The target is an MPN domain-containing protein from Chloroflexota.

Target sequence: MLKISKQVGDRLISHALEESPNECCGLLLGQAGNDYPEITEIREITNIVNSPTRYQMDPQEYVNAWQESERRSLDVIACYHSHTRGANRFSETDRRLALENGWIDFPFVLVVLHDKVNPKILAFNVDSSGKVEEITVELI

Starting nanobody, numbered sequentially along the chain: EVQLVESGGGLVQTGDSLRLSCAASGSISFIESMAWFRQAPGKQRELVARVTRRGTTNYADFAKVRFTISRDTAKQTVYLQMSSLRPEDTAVYYCAVNSYMTFYWGQGTQVTVSS

Co-folded model of the target and the binder:
Amino acid sequence: MLKISKQVGDRLISHALEESPNECCGLLLGQAGNDYPEITEIREITNIVNSPTRYQMDPQEYVNAWQESERRSLDVIACYHSHTRGANRFSETDRRLALENGWIDFPFVLVVLHDKVNPKILAFNVDSSGKVEEITVELI
Amino acid sequence: EVQLVESGGGLVQTGDSLRLSCAASGSISFIESMAWFRQAPGKQRELVARVTRRGTTNYADFAKVRFTISRDTAKQTVYLQMSSLRPEDTAVYYCAVNSYMTFYWGQGTQVTVSS
Repeated sequence: MLKISKQVGDRLISHALEESPNECCGLLLGQAGNDYPEITEIREITNIVNSPTRYQMDPQEYVNAWQESERRSLDVIACYHSHTRGANRFSETDRRLALENGWIDFPFVLVVLHDKVNPKILAFNVDSSGKVEEITVELI
Repeated sequence: EVQLVESGGGLVQTGDSLRLSCAASGSISFIESMAWFRQAPGKQRELVARVTRRGTTNYADFAKVRFTISRDTAKQTVYLQMSSLRPEDTAVYYCAVNSYMTFYWGQGTQVTVSS
């Protein structure tokens, strides 16, 4: 289970809508903690490829977000991106990149805008065997 | 680019301990995490343990009790302390570093645990 504050959940959806039809991206910060990680802050990061089907975080903003989390004693809990026209799922491309980039057992949050009136926030994990599992998201 | 130098592998007996180390060098401007993976003959490479910039650790289930990952940030070095080794721990152990969302691999060090 991945706990996301309602404020961050609202901001995730707003960021995805503001950048549509391009994909948005960023990092989610909080406490890795005891039983379930809790996300309490968002760091929006510029998507430097400006694409409705791909994302790449601005490298300097990415580094800045990690350094800020360190200064504030917050963990980087997840990364996120949006799908503006794609399927409501973690793609094979997403899985391959997670494995190639070594982001194993690290949550990926996906904001789905297939229906802009009813956007969805989904989360996924890739384990050491390459298996993708959906993580339950709880807005708190 | 990033260069990783692993050491500490070898042949040991069941029940022994080993400490693996891996020093990262080269054009390193930012590291998100450092990790150890292993690959036994005929098997997929699997995570053993990871440590982040803040020092948060993550262990595979088989490693939680017997292995400890640690990091020396001044030396850009990661360690894996392995205790109570078993024959099933026999594998090539790979150091890995995540830098700017790119994962760099070491060449691996062989650990062989005889019965």

Every structure and outcome here is computed, and none rests on a binding measurement.

## Trial 1: E32→H

E32→H, in CDR1, is predicted to impair binding. The glutamate hydrogen-bonds to target Y62 and lies against that ring, W66 and W103. With histidine, the complex cannot be modelled reliably. A bulky, polar ring may fit poorly among these aromatics. The starting design remains the baseline.

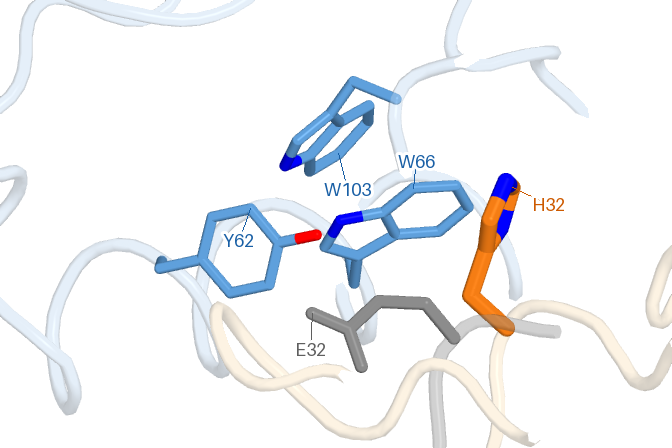
Binder E32→H beside target Y62, W66 and W103, with the old side chain gray, the new one orange and target residues blue. Each close-up shows one of several predicted models, with close polar atoms joined by dashes; the description keeps to bonds found in a majority of the models.

## Trial 2: N98→F and M101→N

The CDR3 edits N98→F and M101→N give a nanobody predicted to bind worse. Binder N98 hydrogen-bonds to the backbone of target N101 and touches target W103, while binder M101 rests on target M57 and Y62. The variant has no dependable pose. Either removing a polar group or putting one on a hydrophobic surface could be responsible, and both edits are dropped.

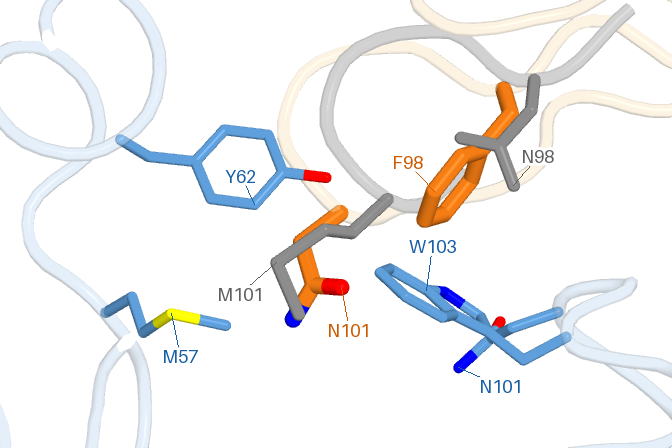
Binder N98→F and M101→N with target M57, Y62, N101 and W103.

## Trial 3: R50→Q

With R50→Q in CDR2, binding is predicted to suffer. The arginine donates a hydrogen bond to the backbone of target I104. Glutamine can donate too, but it is shorter and may not reach. The variant's placement is uncertain, and R50 stays.

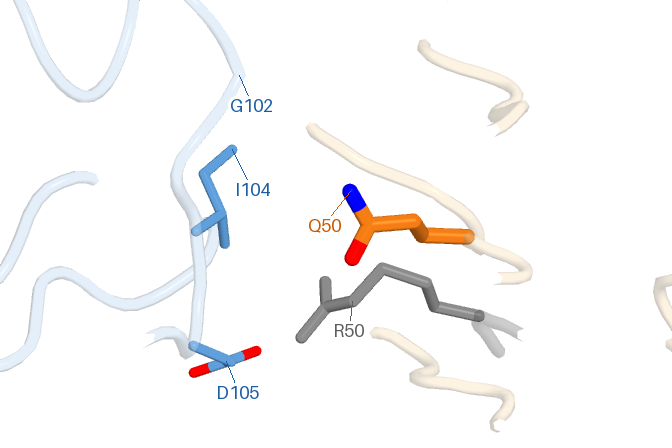
Binder R50→Q near target G102, I104 and D105.

## Trial 4: N98→L and M101→N

Pairing N98→L with M101→N is predicted to impair binding, and again no trustworthy pose emerges. Leucine, like phenylalanine, cannot make binder N98's hydrogen bond. But trials 2 and 4 also share M101→N, so we cannot separate the two positions. The baseline is unchanged.

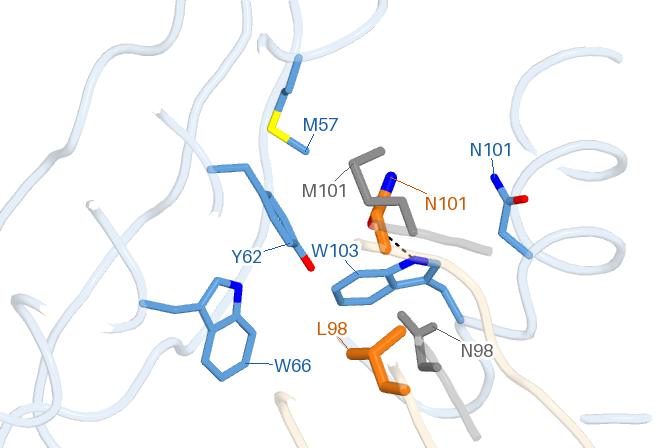
Binder N98→L and M101→N with target M57, Y62, W66, N101 and W103.

## Trial 5: Y100→T

Y100→T, in CDR3, is predicted to improve binding. The tyrosine leans on P59 and V63 in a target helix, whereas threonine only grazes target Y62 and V63. Meanwhile binder F30 picks up target Q67, and binder M101 picks up target P59. Perhaps the smaller side chain lets its neighbours settle closer to the helix. This becomes the baseline.

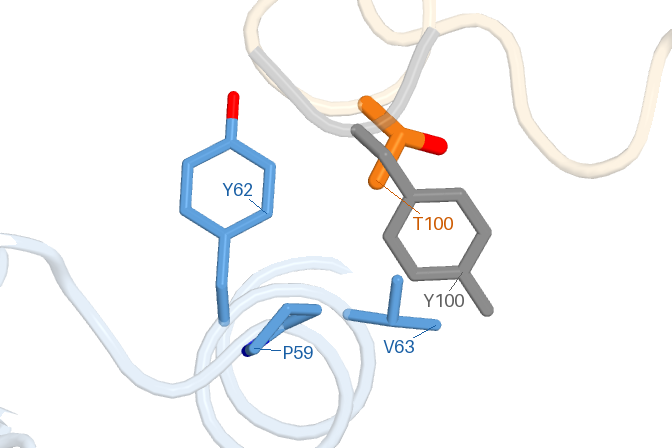
Binder Y100→T against target P59, Y62 and V63.

## Trial 6: R53→G

The nanobody is predicted to bind better with R53→G in CDR2. That costs a salt bridge to target E70, which glycine hardly reaches, but neighbouring binder R54 gains a hydrogen bond to the backbone of target S73. An exposed salt bridge is often worth little, and glycine may free the loop to position R54. The edit is carried forward.

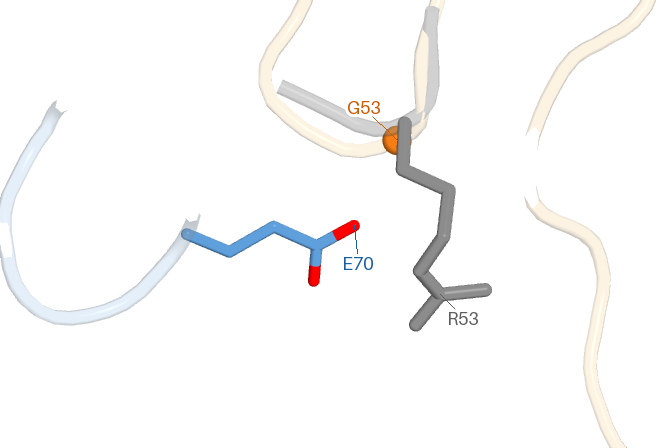
Binder R53→G opposite target E70.

## Trial 7: R54→H and F103→R

R54→H in CDR2 and F103→R in CDR3 are together predicted to impair binding severely. R54 lies along target E70, S73 and L74, hydrogen-bonds to the backbone of the last two, and forms a salt bridge with target D75. Histidine keeps only the E70 contact.

Binder R103 still touches target G102, as the phenylalanine does, and adds a hydrogen bond to its backbone. Binder Q44 loses target S129. The dismantled R54 network is the likelier cause, though the pairing cannot prove it. Neither edit is kept.

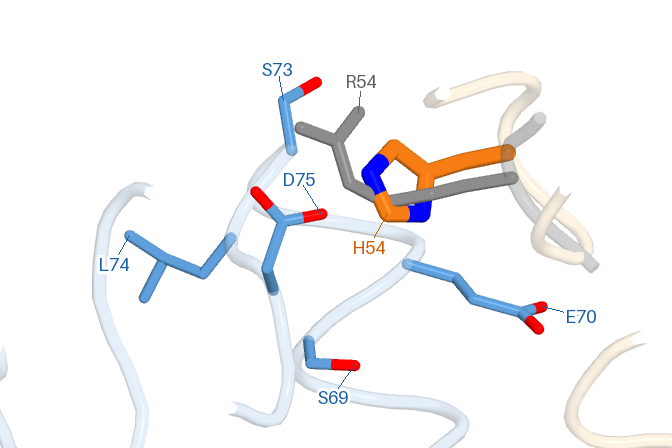
Binder R54→H with target E70, S73, L74 and D75.

## Trial 8: I28→T and F103→L

Combining I28→T in CDR1 with F103→L leaves predicted binding essentially unchanged. Neither residue at binder position 28 engages the target consistently. At binder position 103, leucine keeps the contact with target G102 and adds target N101, so it seems an adequate substitute in this setting. The baseline stays as it is.

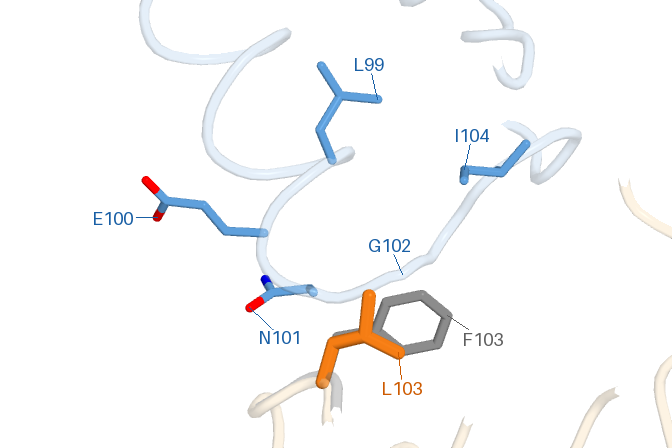
Binder F103→L near target E100, N101 and G102.

## Trial 9: E32→P and N98→D

E32→P and N98→D together are predicted to improve binding. Proline stays against target Y62 and W66 but gives up the glutamate's hydrogen bond to Y62. Binder position 98, by now only brushing target N101 and G102, takes over that bond as aspartate. The tyrosine thus appears to get a compact nonpolar neighbour while keeping an acceptor for its hydroxyl.

The pose also shifts. Binder F30 reaches target E70, and framework F37 meets target N101 and G102. Binder Q44, R45 and R50 lose their links to target S129, S128 and I104, respectively. Neither edit can be credited alone, and both enter the baseline.

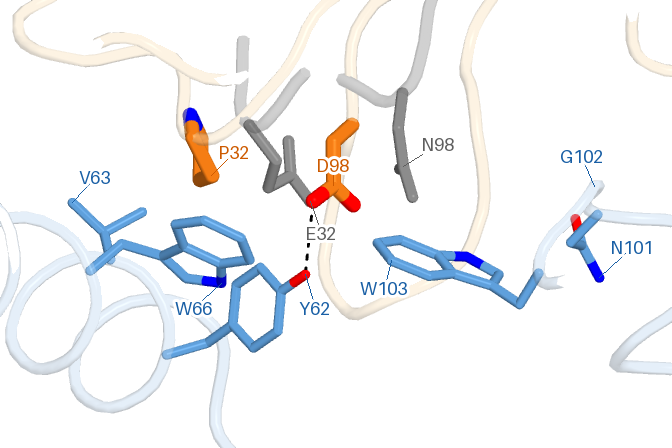
Binder E32→P and N98→D around target Y62, W66 and W103.

## Trial 10: S99→A

Binding is predicted to improve with S99→A in CDR3. Neither serine nor alanine makes a lasting target contact, and the changes appear elsewhere. Binder R50 trades a hydrogen bond to the backbone of target G102 for bonds to the backbone of I104 and D105, and comes to rest on target F106. Binder F37 and L47 let go of target N101 and G102, respectively.

Alanine may subtly reshape CDR3, but the contacts do not show how. This is the new baseline.

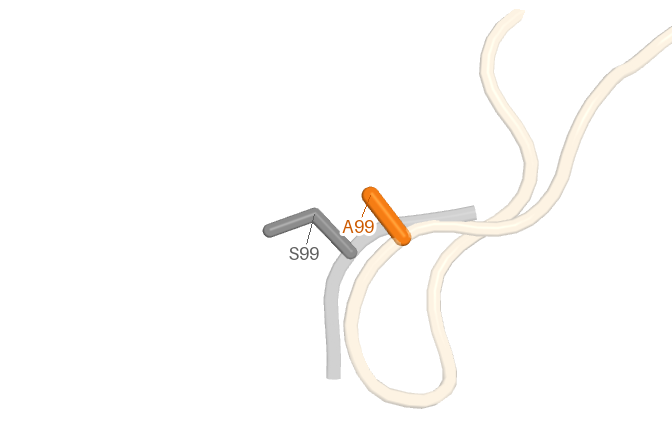
Binder S99→A, with no target residue close enough to draw.

## Trial 11: R50→H and D98→G

A variant carrying R50→H and D98→G is predicted to bind much worse. R50 lies across target W103 and F106 while bonding to the backbone of I104 and D105. D98 bonds to target Y62 and touches W103. Histidine lacks arginine's reach, glycine has no side chain, and the resulting pose is unreliable. Trial 3 suggests that losing R50 is costly by itself, but D98's share is unknown. Both edits are discarded.

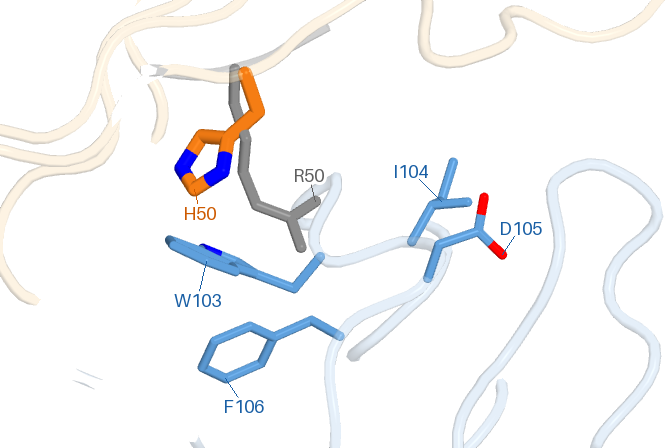
Binder R50→H, laid onto the baseline pose, with target W103, I104, D105 and F106.

## Trial 12: M101→K

M101→K is predicted to impair binding sharply. In the baseline, this methionine sits in a hydrophobic pocket of target M57, Y62, C79, W103, F106 and F108, with its backbone hydrogen-bonded to Y62 and W103. Lysine only skims target Y55 and M57. The pose moves, and binder R50 loses target I104, D105 and F106. Lysine is similarly long and flexible, but burying its charge is probably too costly. M101 stays.

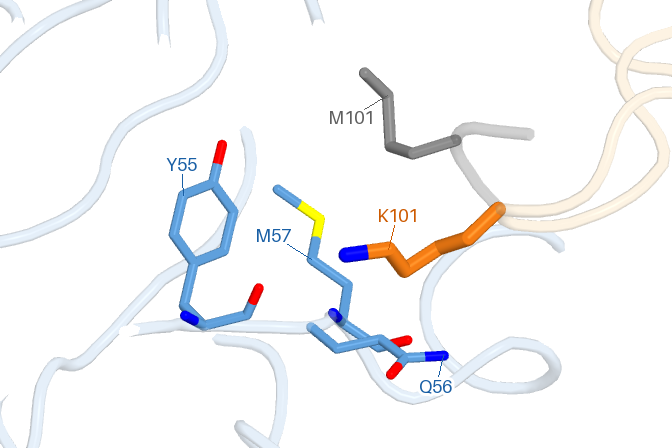
Binder M101→K near target Y55, Q56 and M57, with the old binder laid onto the new pose.

## Trial 13: F103→L

Made alone, F103→L is predicted to bind worse than the baseline. Binder F103 now covers target G102 and W103 and shares a backbone-to-backbone hydrogen bond with target N101. Leucine merely touches N101. Binder F37, L47 and T100 gain contacts, but R50 loses target I104, D105 and F106.

The contrast with trial 8, where I28→T was also present, suggests that the ring matters more in the present pose, where it reaches the target tryptophan. The phenylalanine is retained.

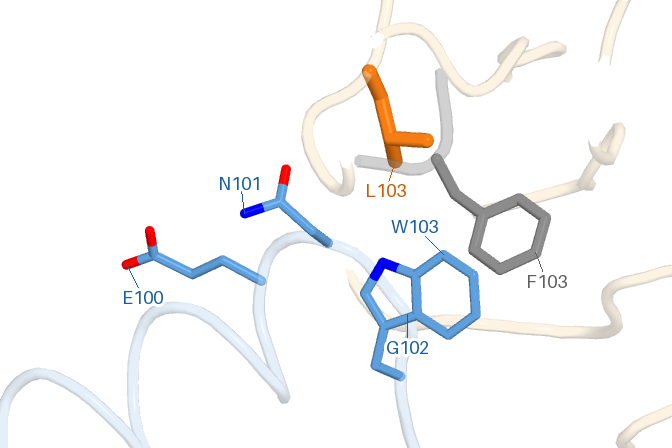
Binder F103→L beside target N101, G102 and W103.

## Trial 14: T56→V and T102→P

With T56→V in CDR2 and T102→P in CDR3, the prediction is far worse binding. Binder T56 hydrogen-bonds to target D75, and binder T102 touches target N101. Valine keeps threonine's shape without its hydroxyl, while proline constrains the backbone right beside the buried methionine. Either could matter, and with no credible pose we cannot tell. Neither edit goes forward.

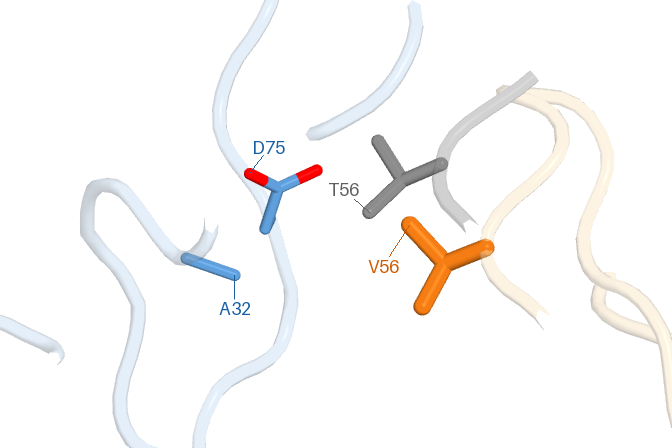
Binder T56→V near target A32 and D75.

## Trial 15: T56→I

T56→I by itself is predicted to impair binding. Isoleucine still touches target D75 but cannot hydrogen-bond to it. Binder R50 slips from target I104, D105 and F106 back to the G102 backbone, while binder F37 and L47 regain their earlier contacts. Both substitutions at position 56 put a nonpolar group beside a carboxylate, which suggests that the hydroxyl matters. T56 remains.

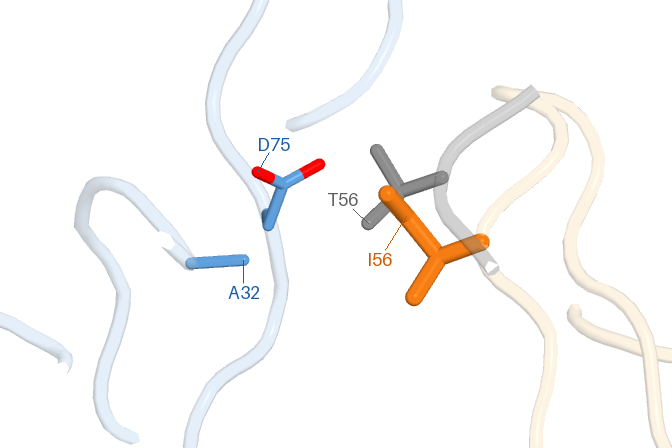
Binder T56→I near target A32 and D75.

## Trial 16: M101→L

For M101→L, the nanobody is predicted to bind far worse. Leucine preserves the backbone hydrogen bonds and the contacts with target Y62, C79 and W103, but misses M57, F106 and F108. Binder R50 loses target D105 and F106, and binder F103 loses its backbone bond to target N101. New contacts from binder F37, L47 and D61 evidently do not compensate.

Hydrophobicity alone seems insufficient, as the shorter, branched leucine fills the pocket less well. The baseline stands.

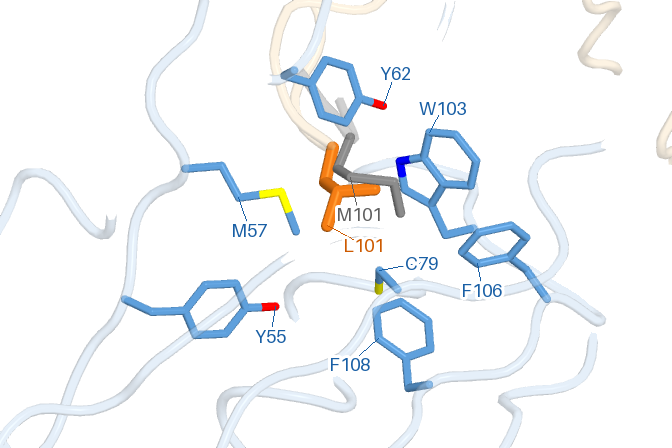
Binder M101→L among target M57, Y62, C79, W103, F106 and F108.

## What the target wants

The best design is that of trial 10, carrying E32→P, R53→G, N98→D, S99→A and Y100→T. It is predicted to bind far better than the start, with a confidently modelled interface.

Final sequence: EVQLVESGGGLVQTGDSLRLSCAASGSISFIPSMAWFRQAPGKQRELVARVTGRGTTNYADFAKVRFTISRDTAKQTVYLQMSSLRPEDTAVYYCAVDATMTFYWGQGTQVTVSS

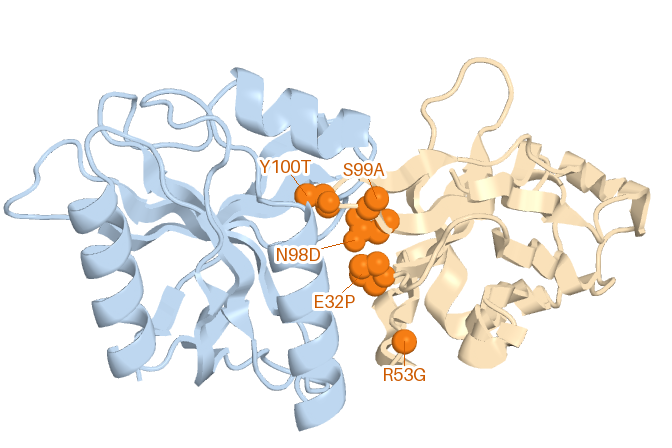
The final complex, with the target pale blue, the binder pale orange and side chains that differ from the start as orange spheres.

The predictions favor a long, unbranched, nonpolar side chain at binder position 101, where methionine fills the pocket bounded by target Y62, W103 and F106. Around it, they favor arginine at binder position 50 to reach the backbone of target I104 and D105, and phenylalanine at binder position 103 to cover target G102 and W103. Target D75 appears best served by a positive charge and a hydroxyl, from binder R54 and T56.

Along the target helix, binder F30 spans V63 to E70, and the binder pair P32 and D98 gives target Y62 nonpolar contact and a hydrogen bond. Small residues are favored at binder positions 53, 99 and 100, even at the cost of direct contacts.

The binder changes to avoid are charge or branching at 101, shorter side chains at 50 and probably 54, a nonpolar residue at 56, histidine at 32 and, in the final pose, leucine at 103.